The surface that this nanobody covers on its target, a PD-(D/E)XK nuclease family transposase, is almost entirely helical. Acidic and basic side chains lie along it among asparagines, aromatic rings and aliphatic groups.

The target sequence, which may be one domain of the protein: MTTAELFVEATKKNYQFPFRGMINIIDLWELSVQNLDLVFKSLNADYKKSEEESLLSAQTKESEELSEKIEIVKYIVNEKLAEKKAKEDAKKNREMKQRLLEIKAKRQDAALEGLSDAELDKMIQAME

The starting nanobody (VHH): QVQLQESGGGLVQPGGSLRLSCAASGFTFRFHDMNWVRQAPGEGREWVSSISGTFGIPYYADSVKGRFTIARDNVKNTLYLLMDSLKSDDTAVYYCARSDTIVLGSIRSIDSWGQGTQVTVSS

The predicted pose of the binder on its target:
Amino acid sequence: MTTAELFVEATKKNYQFPFRGMINIIDLWELSVQNLDLVFKSLNADYKKSEEESLLSAQTKESEELSEKIEIVKYIVNEKLAEKKAKEDAKKNREMKQRLLEIKAKRQDAALEGLSDAELDKMIQAME
Amino acid sequence: QVQLQESGGGLVQPGGSLRLSCAASGFTFRFHDMNWVRQAPGEGREWVSSISGTFGIPYYADSVKGRFTIARDNVKNTLYLLMDSLKSDDTAVYYCARSDTIVLGSIRSIDSWGQGTQVTVSS
Repeated sequence: MTTAELFVEATKKNYQFPFRGMINIIDLWELSVQNLDLVFKSLNADYKKSEEESLLSAQTKESEELSEKIEIVKYIVNEKLAEKKAKEDAKKNREMKQRLLEIKAKRQDAALEGLSDAELDKMIQAME
Repeated sequence: QVQLQESGGGLVQPGGSLRLSCAASGFTFRFHDMNWVRQAPGEGREWVSSISGTFGIPYYADSVKGRFTIARDNVKNTLYLLMDSLKSDDTAVYYCARSDTIVLGSIRSIDSWGQGTQVTVSS
């Protein structure tokens, strides 16, 4: 089962997740990583209990649904962490770019400051 | 007690391929997300890839995406890493690792480590 197929199934079946009551899959995206971890712990406890109470080696319908919900929560957590990392990397890149531009500007100013008065006068007259 | 035993490392030329295996025991394998982590000489440990225990959904570091394939066999309790298009930068000790949290893609989530297997890509 692909990630896309999992989310389609969860949407079609209107999966509910335990968080101060029951919330839907859309609401999960609004939770912090810390709160998503609480949802995971609740689901995981139920999943392990359902596996321990089964005399069958194959997954029951209940344990299969729990495992699907767990995978959804894991996916959302890791997408949020990837977005956070991407934002941090972009910020670092913007800061480095700005620093490089400032260095370049200072070098241009230093080059102009190194010119003689005659050279500066020539440049000024060329702009008229 | 959690035991993770890697195998399949070796010496390979650039552009070559290797398959790493990890035999797992001492825990319920299908309940845990599994990882490959590598450590190049003189460097810290770098997360390479993870695979979820429930549906086997793979996750990859950008540096290996498209070249490496992670897989698991929950019947044999074995984790795999198929490495293609190997580069000299892939030279490292590769560790099989088990996650203890929901967070993937970080070595901080790892609670159990194997002994590692050496992969050397010589040019």

All structures, and all verdicts on whether an edit strengthens, weakens or maintains binding, come from computation rather than measurement. Residues are numbered sequentially along each chain, not by an antibody scheme. Every edit is to the binder, and each mutant is made from the working design, the best one so far.

## Mutant 1: positions 31, 101 and 102

The edits are phenylalanine 31 to histidine in CDR1, with threonine 101 to serine and isoleucine 102 to valine in CDR3. The starting design cannot be placed reliably on the target, so the old contacts are unknown. The predicted effect is positive, and the mutant becomes the working design.

His31 lies against target Tyr47 and Glu51, hydrogen bonding to the latter. Ser101 grazes target Phe40 and Lys74, while Val102 nestles among target Asp37, Phe40, Val73, Lys74 and Val77. A polar ring suits a neighbouring carboxylate, and valine suits a partly hydrophobic patch, but no single edit can be credited.

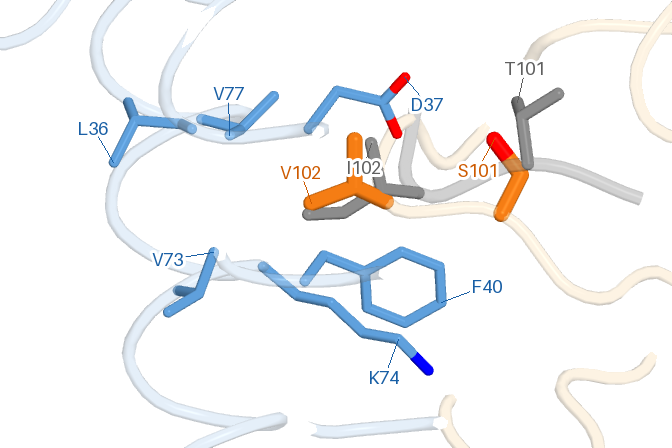
Isoleucine 102 to valine and threonine 101 to serine, with old side chains gray, new ones orange, and target residues, including Phe40, Val73 and Lys74, blue. Here and below, any dashes link polar atoms that lie close in one sampled model; a bond that most other predictions lack is treated as absent in the text.

## Mutant 2: position 100

The edit is aspartate 100 to tyrosine, in CDR3. The aspartate forms a hydrogen bond with target Asn44 and a salt bridge with target Lys48. The predicted effect is negative, so Asp100 stays. The mutant has no dependable placement, probably because a bulky neutral ring cannot replace a compact carboxylate.

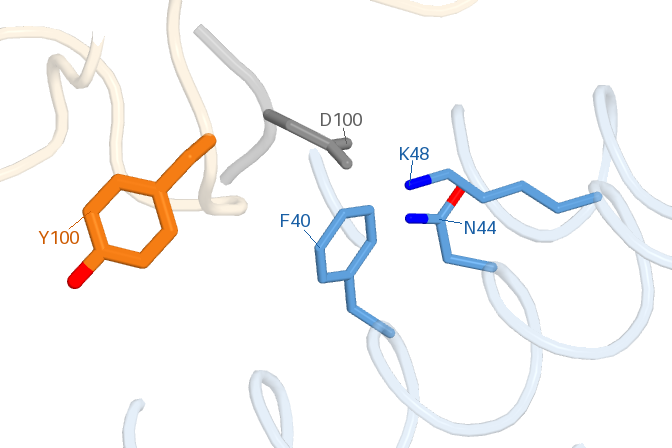
Aspartate 100 to tyrosine, with target Phe40, Asn44 and Lys48.

## Mutant 3: position 100

Changing aspartate 100 to glutamine alters the same partner of target Asn44 and Lys48. Here the predicted effect is strongly negative, and the edit is dropped. No clear binding mode emerges. Glutamine can still form hydrogen bonds, which suggests that polarity is insufficient without aspartate's charge or shorter reach.

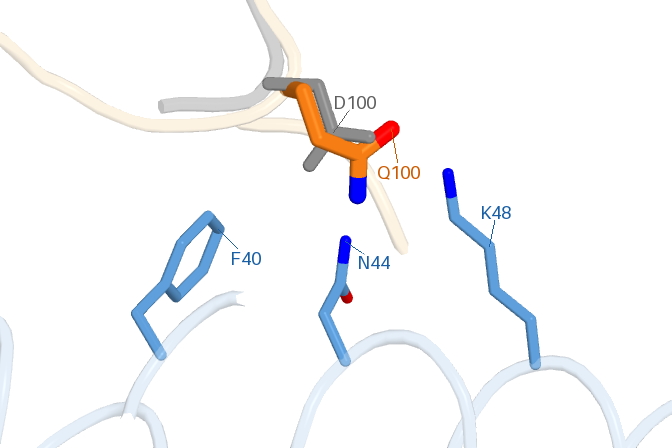
Aspartate 100 to glutamine, laid onto the earlier design's pose beside target Phe40, Asn44 and Lys48.

## Mutant 4: position 31

Histidine 31 to tyrosine replaces the CDR1 ring that touches target Tyr47 and Glu51 and hydrogen bonds to the glutamate. The predicted effect is negative, and His31 remains. Tyr31 still meets target Tyr47 but loses Glu51 altogether. Histidine's smaller, polar ring seems better able to reach both, consistent with the poorer showing of the phenylalanine-bearing starting design.

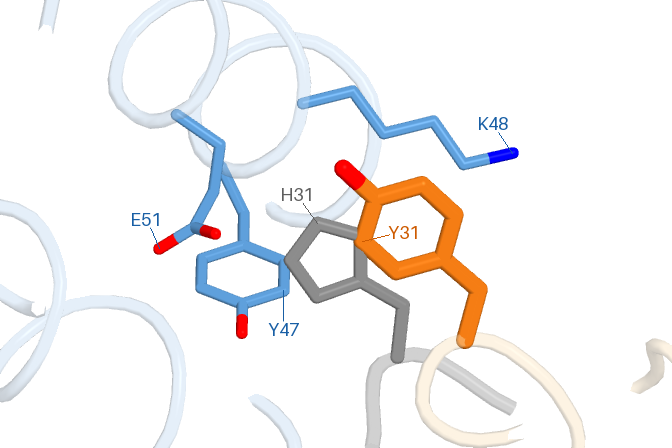
Histidine 31 to tyrosine, with target Tyr47, Lys48 and Glu51.

## Mutant 5: positions 30, 100 and 103

This mutant combines arginine 30 to serine, aspartate 100 to phenylalanine and valine 103 to methionine. Arg30 forms a salt bridge with target Glu51 and touches target Gln59, Asp100 engages target Asn44 and Lys48, and Val103 rests against target Leu81.

Their joint predicted effect is strongly negative, and none is kept. The complex can no longer be modelled with confidence. Loss of charge pairing is a likely cause, although the share of each edit is unknown.

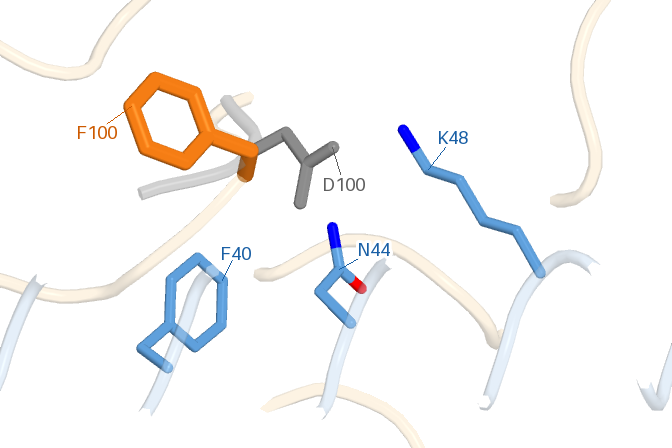
Aspartate 100 to phenylalanine, with target Phe40, Asn44 and Lys48.

## Mutant 6: positions 33, 55 and 99

The edits are aspartate 33 to serine, phenylalanine 55 to isoleucine and serine 99 to alanine. Asp33 in CDR1 forms a salt bridge with target Lys74, Phe55 in CDR2 covers target Met1, Glu68 and Glu71, and Ser99 has no lasting target contact. The set has a negative predicted effect and is discarded.

Ser33 holds target Lys74 by only a hydrogen bond, Ile55 misses target Met1, and Ala99 finds no partner. Binder Ser52 gains packing against target Glu71, but binder Tyr59 leaves target Asn78 and binder Asp100 loses its hydrogen bond to target Asn44. The missing charge and reduced coverage may both contribute.

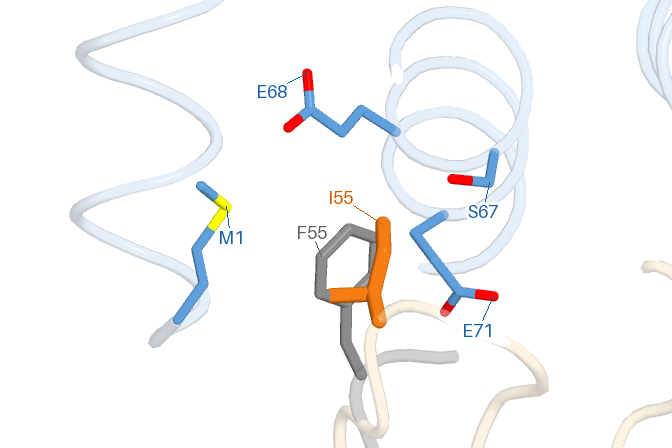
Phenylalanine 55 to isoleucine, with target Met1, Ser67, Glu68 and Glu71.

## Mutant 7: position 107

Isoleucine 107 to serine alters a CDR3 residue with no persistent target contact. The predicted effect is negative, so Ile107 is retained. Serine also stays clear of the target, yet binder Asp100 loses its hydrogen bond to target Asn44. Direct contacts at position 107 do not explain the result; the isoleucine may support the loop's shape.

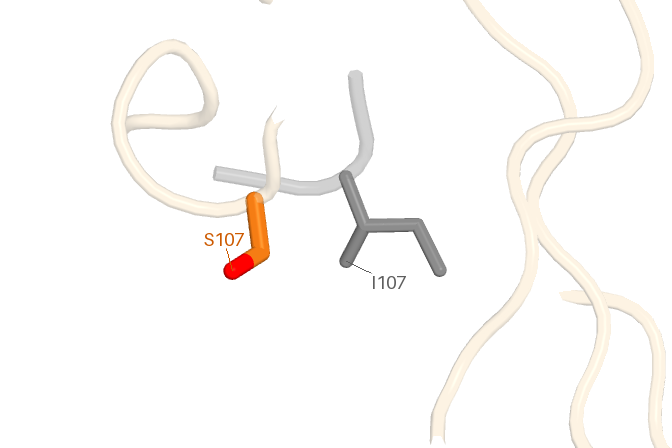
Isoleucine 107 to serine, with no target residue near enough to be drawn.

## Mutant 8: positions 30, 52 and 59

Arginine 30 to glycine comes with serine 52 to aspartate and tyrosine 59 to glycine. Arg30 pairs with target Glu51 and touches target Gln59, Ser52 hydrogen bonds to target Glu71, and Tyr59 leans on target Asn78.

The predicted effect is strongly negative, leaving the working design unchanged. The mutant's position on the target is uncertain. Plausibly the glycines remove contacts and loosen the loops while Asp52 repels target Glu71, but these causes cannot be separated.

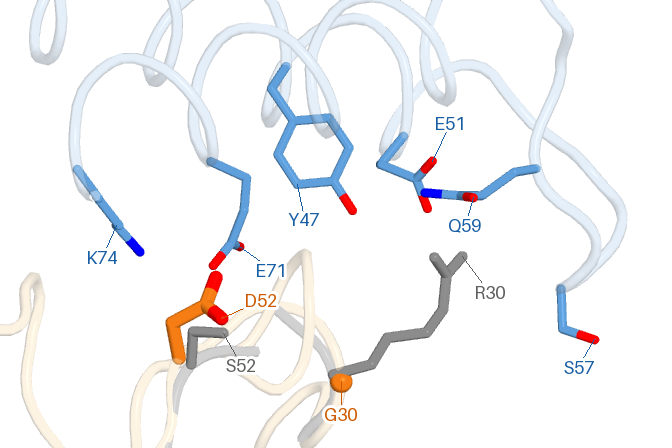
Arginine 30 to glycine and serine 52 to aspartate, laid onto the earlier design's pose near target Tyr47, Glu51, Gln59, Glu71 and Lys74.

## Mutant 9: position 52

Serine 52 to threonine adds a methyl group to a CDR2 residue that hydrogen bonds to target Glu71. The predicted effect is positive, and Thr52 is carried forward.

Threonine keeps the hydrogen bond and also presses against the glutamate. Binder His31 gains contact with target Lys48, and binder Thr54 hydrogen bonds to target Tyr47 and touches target Ser67. The hydrogen bond from binder His31 to target Glu51 is lost, as is a salt bridge from binder Asp62 to target Lys85. The methyl group probably tightens the fit while leaving the hydroxyl in place.

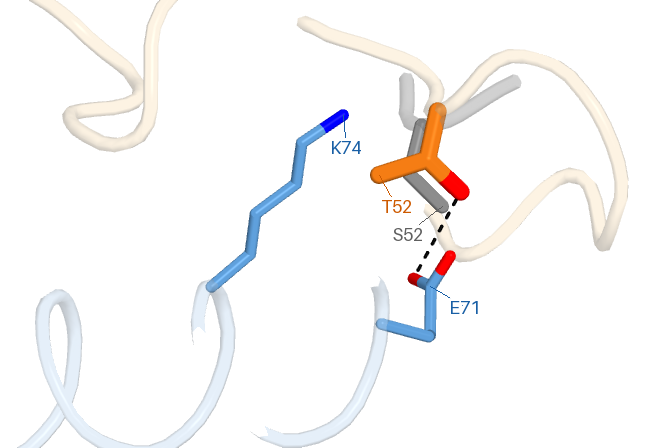
Serine 52 to threonine, with target Glu71 and Lys74.

## Mutant 10: position 103

Valine 103 to isoleucine enlarges the side chain resting against target Leu81. The predicted effect is neutral, and Val103 stays. Ile103 makes the same contact, while binder His31 and Thr54 slip from target Lys48 and Ser67, respectively. The extra carbon apparently fits but adds little.

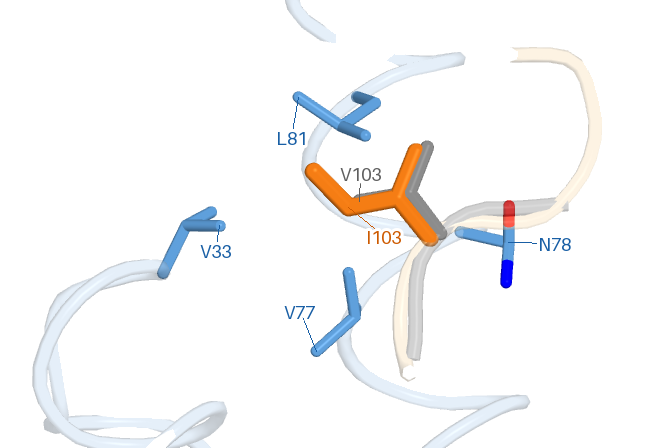
Valine 103 to isoleucine, with target Val33, Val77, Asn78 and Leu81.

## Mutant 11: position 57

Isoleucine 57 to threonine changes a CDR2 residue lying against target Glu71. With a neutral predicted effect, the edit is not adopted. Thr57 hydrogen bonds to that glutamate instead. Binder Phe55 trades target Ser67 for target Leu6, and binder Thr54 loses its bond to target Tyr47. The gains and losses appear to cancel.

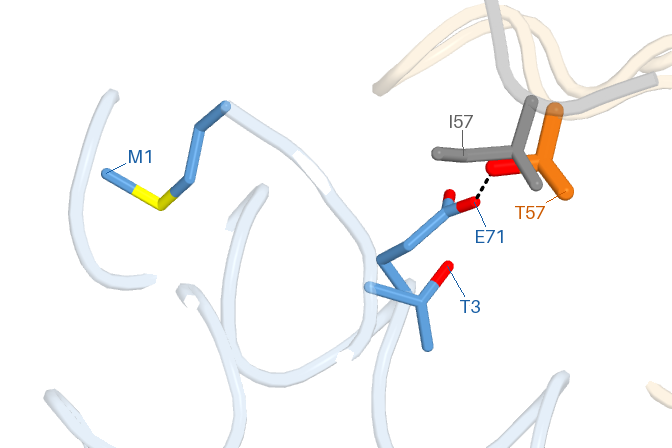
Isoleucine 57 to threonine, with target Met1, Thr3 and Glu71.

## Mutant 12: position 101

The edit is serine 101 to leucine, where the serine only brushes target Phe40 and Lys74. The predicted effect is strongly negative, so Ser101 remains. No well-defined complex results. Light contact need not mean spare room, and leucine is probably too large for the gap between loop and target.

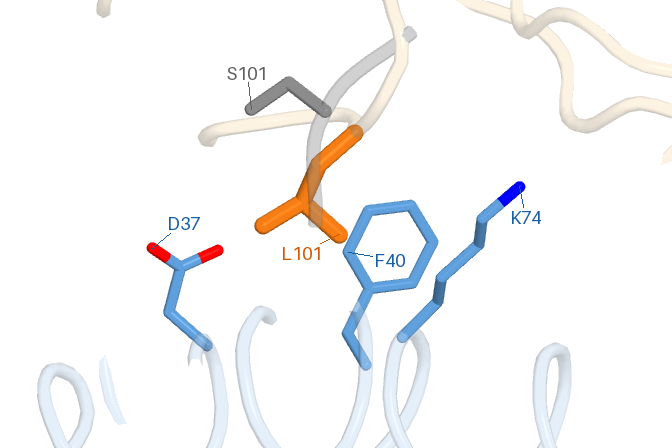
Serine 101 to leucine, with target Asp37, Phe40 and Lys74.

## Mutant 13: position 52

Threonine 52 to asparagine replaces a residue that both touches and hydrogen bonds to target Glu71. The edit has a strongly negative predicted effect and is set aside. The binder cannot be positioned reliably. Since serine and threonine both serve here, the site likely needs a short hydroxyl side chain, whose geometry an amide cannot reproduce.

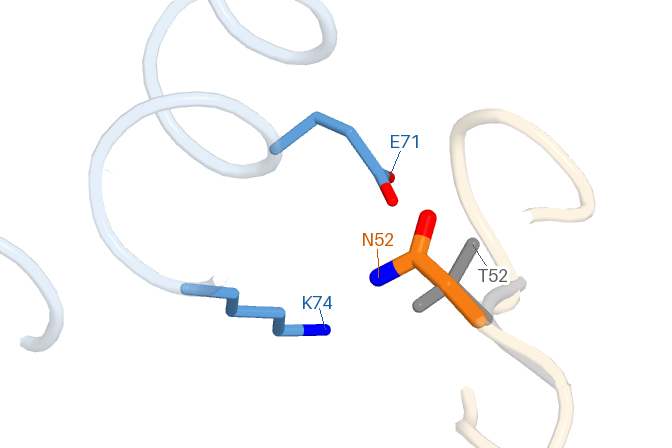
Threonine 52 to asparagine, laid onto the earlier design's pose beside target Glu71 and Lys74.

## Mutant 14: positions 33, 55 and 101

The edits are aspartate 33 to lysine, phenylalanine 55 to tyrosine and serine 101 to isoleucine. Asp33 pairs with target Lys74, Phe55 covers target Met1, Ser67, Glu68 and Glu71, and Ser101 skims target Phe40 and Lys74.

Together they have a strongly negative predicted effect, and all are dropped. No trustworthy arrangement is found. Lys33 may repel target Lys74, and Ile101 may crowd the interface as leucine seems to; the tyrosine cannot be judged separately.

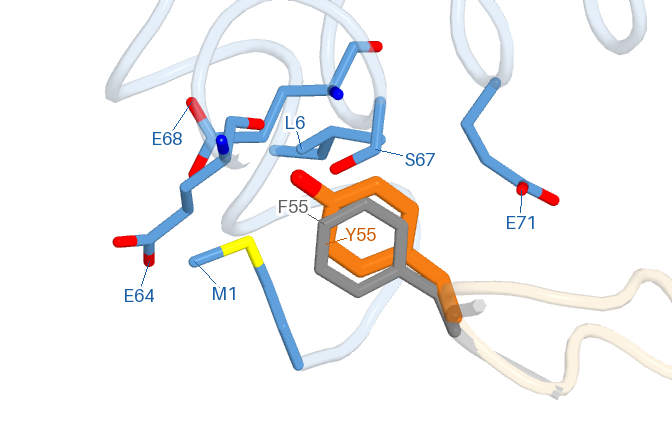
Phenylalanine 55 to tyrosine, laid onto the earlier design's pose near target Met1, Ser67, Glu68 and Glu71.

## Mutant 15: position 102

Valine 102 to glutamate puts a charge on the residue seated among target Asp37, Phe40, Val73, Lys74 and Val77. The predicted effect is neutral, and Val102 is retained.

The binder shifts, and Glu102 forms a salt bridge with target Lys48. Binder Tyr59 meets target Tyr75, binder Leu104 meets target Phe40, and the backbone of binder Ser101 hydrogen bonds to target Asn44. Meanwhile binder His31 leaves target Lys48 and Glu51, and binder Thr54 loses its bond to target Tyr47. The even result likely reflects a different arrangement, rather than tolerance of charge in the valine's seat.

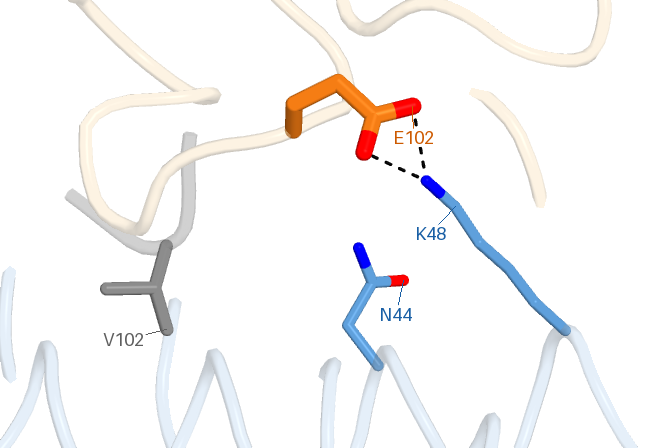
Valine 102 to glutamate, with the old binder laid onto the new pose beside target Asn44 and Lys48.

## Mutant 16: positions 56, 100 and 109

This mutant joins glycine 56 to alanine, aspartate 100 to asparagine and serine 109 to glycine. Of the old residues, only Asp100 has steady partners, target Asn44 and Lys48. The predicted effect is strongly negative, and the working design stands.

None of the new residues holds a target contact. Binder Asp33 gains packing against target Lys74, while binder His31 loses target Lys48. Asparagine nearly matches aspartate in shape, so the lost charge is a likely cause, though exchanging glycines may also alter the loops.

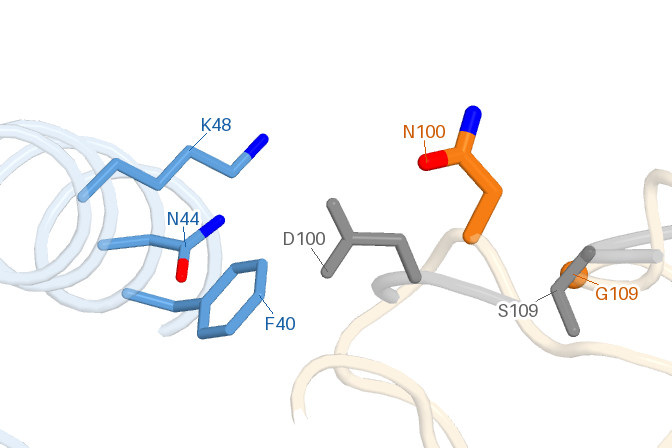
Aspartate 100 to asparagine and serine 109 to glycine, with target Phe40, Asn44 and Lys48.

## Mutant 17: position 32

Histidine 32 to tyrosine changes a CDR1 residue in glancing contact with target Lys48. The predicted effect is positive, and Tyr32 enters the working design.

The tyrosine touches that lysine just as lightly. Binder Thr54, however, exchanges its hydrogen bond to target Tyr47 for packing against it, and now hydrogen bonds to target Glu71. Tyr32's own contacts do not explain the gain, which may arise from a small adjustment of neighbouring loops.

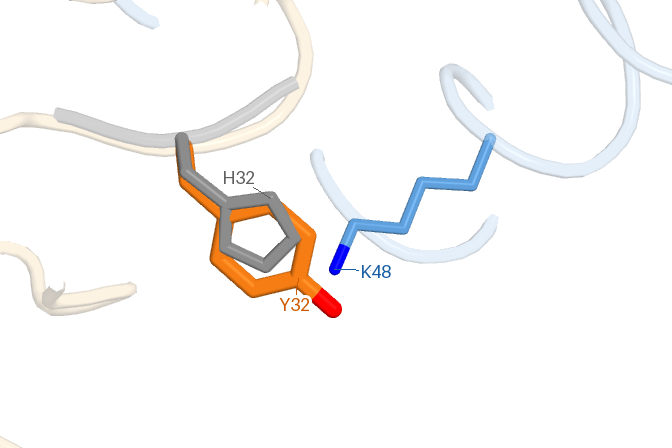
Histidine 32 to tyrosine, with target Lys48.

## Mutant 18: position 101

Serine 101 to threonine restores the starting residue at a position that grazes target Phe40 and Lys74. The predicted effect is neutral, so Ser101 stays. Thr101 makes the same faint contacts. There seems to be room for a methyl group, which suggests that the first mutant owes its gain mainly to its other edits.

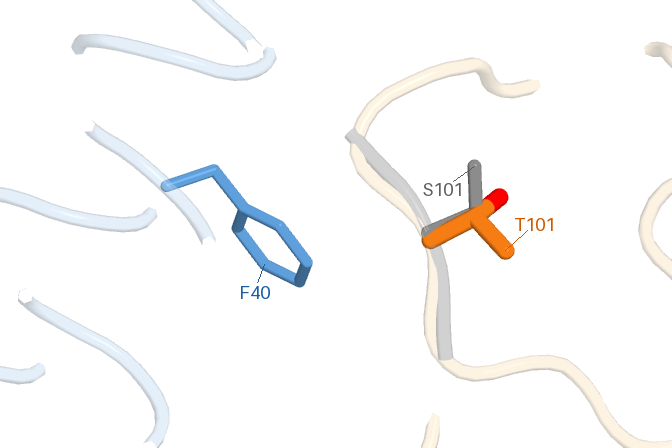
Serine 101 to threonine, with target Phe40.

## The final design and the target's preferences

The best design overall carries phenylalanine 31 to histidine, histidine 32 to tyrosine, serine 52 to threonine, threonine 101 to serine and isoleucine 102 to valine. Relative to the start, their predicted effect is strongly positive, and the interface is modelled with confidence.

Its sequence: QVQLQESGGGLVQPGGSLRLSCAASGFTFRHYDMNWVRQAPGEGREWVSSITGTFGIPYYADSVKGRFTIARDNVKNTLYLLMDSLKSDDTAVYYCARSDSVVLGSIRSIDSWGQGTQVTVSS

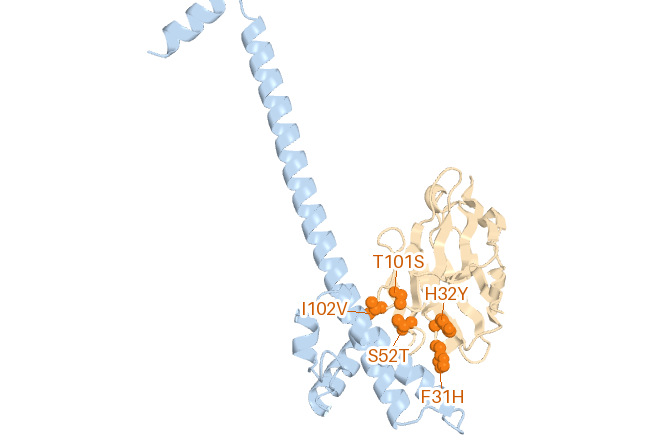
The whole final complex, with the target pale blue, the binder pale orange, and side chains that differ from the start as orange spheres.

The predictions favor a binder that answers this surface's charges: Arg30 opposite target Glu51, Asp33 opposite target Lys74, and Asp100 opposite target Lys48 and Asn44. The evidence is firmest for Asp100, since the others are changed only in combination. Target Glu71 is best met by a short hydroxyl side chain at binder position 52, preferably threonine, accompanied by binder Thr54, Phe55 and either isoleucine or threonine at 57.

In the binder's CDR1, histidine is favored at 31, against target Tyr47, Lys48 and Glu51, and tyrosine at 32. In CDR3, Val102 covers the patch around target Phe40, Val73 and Val77, although glutamate does about as well in a shifted pose, and valine or isoleucine at 103 suits target Leu81.

The predictions disfavor neutral replacements for binder Asp100, bulk like leucine's at 101, asparagine at 52 and tyrosine at 31. They also argue for keeping binder Ile107, which appears to matter without steadily touching the target.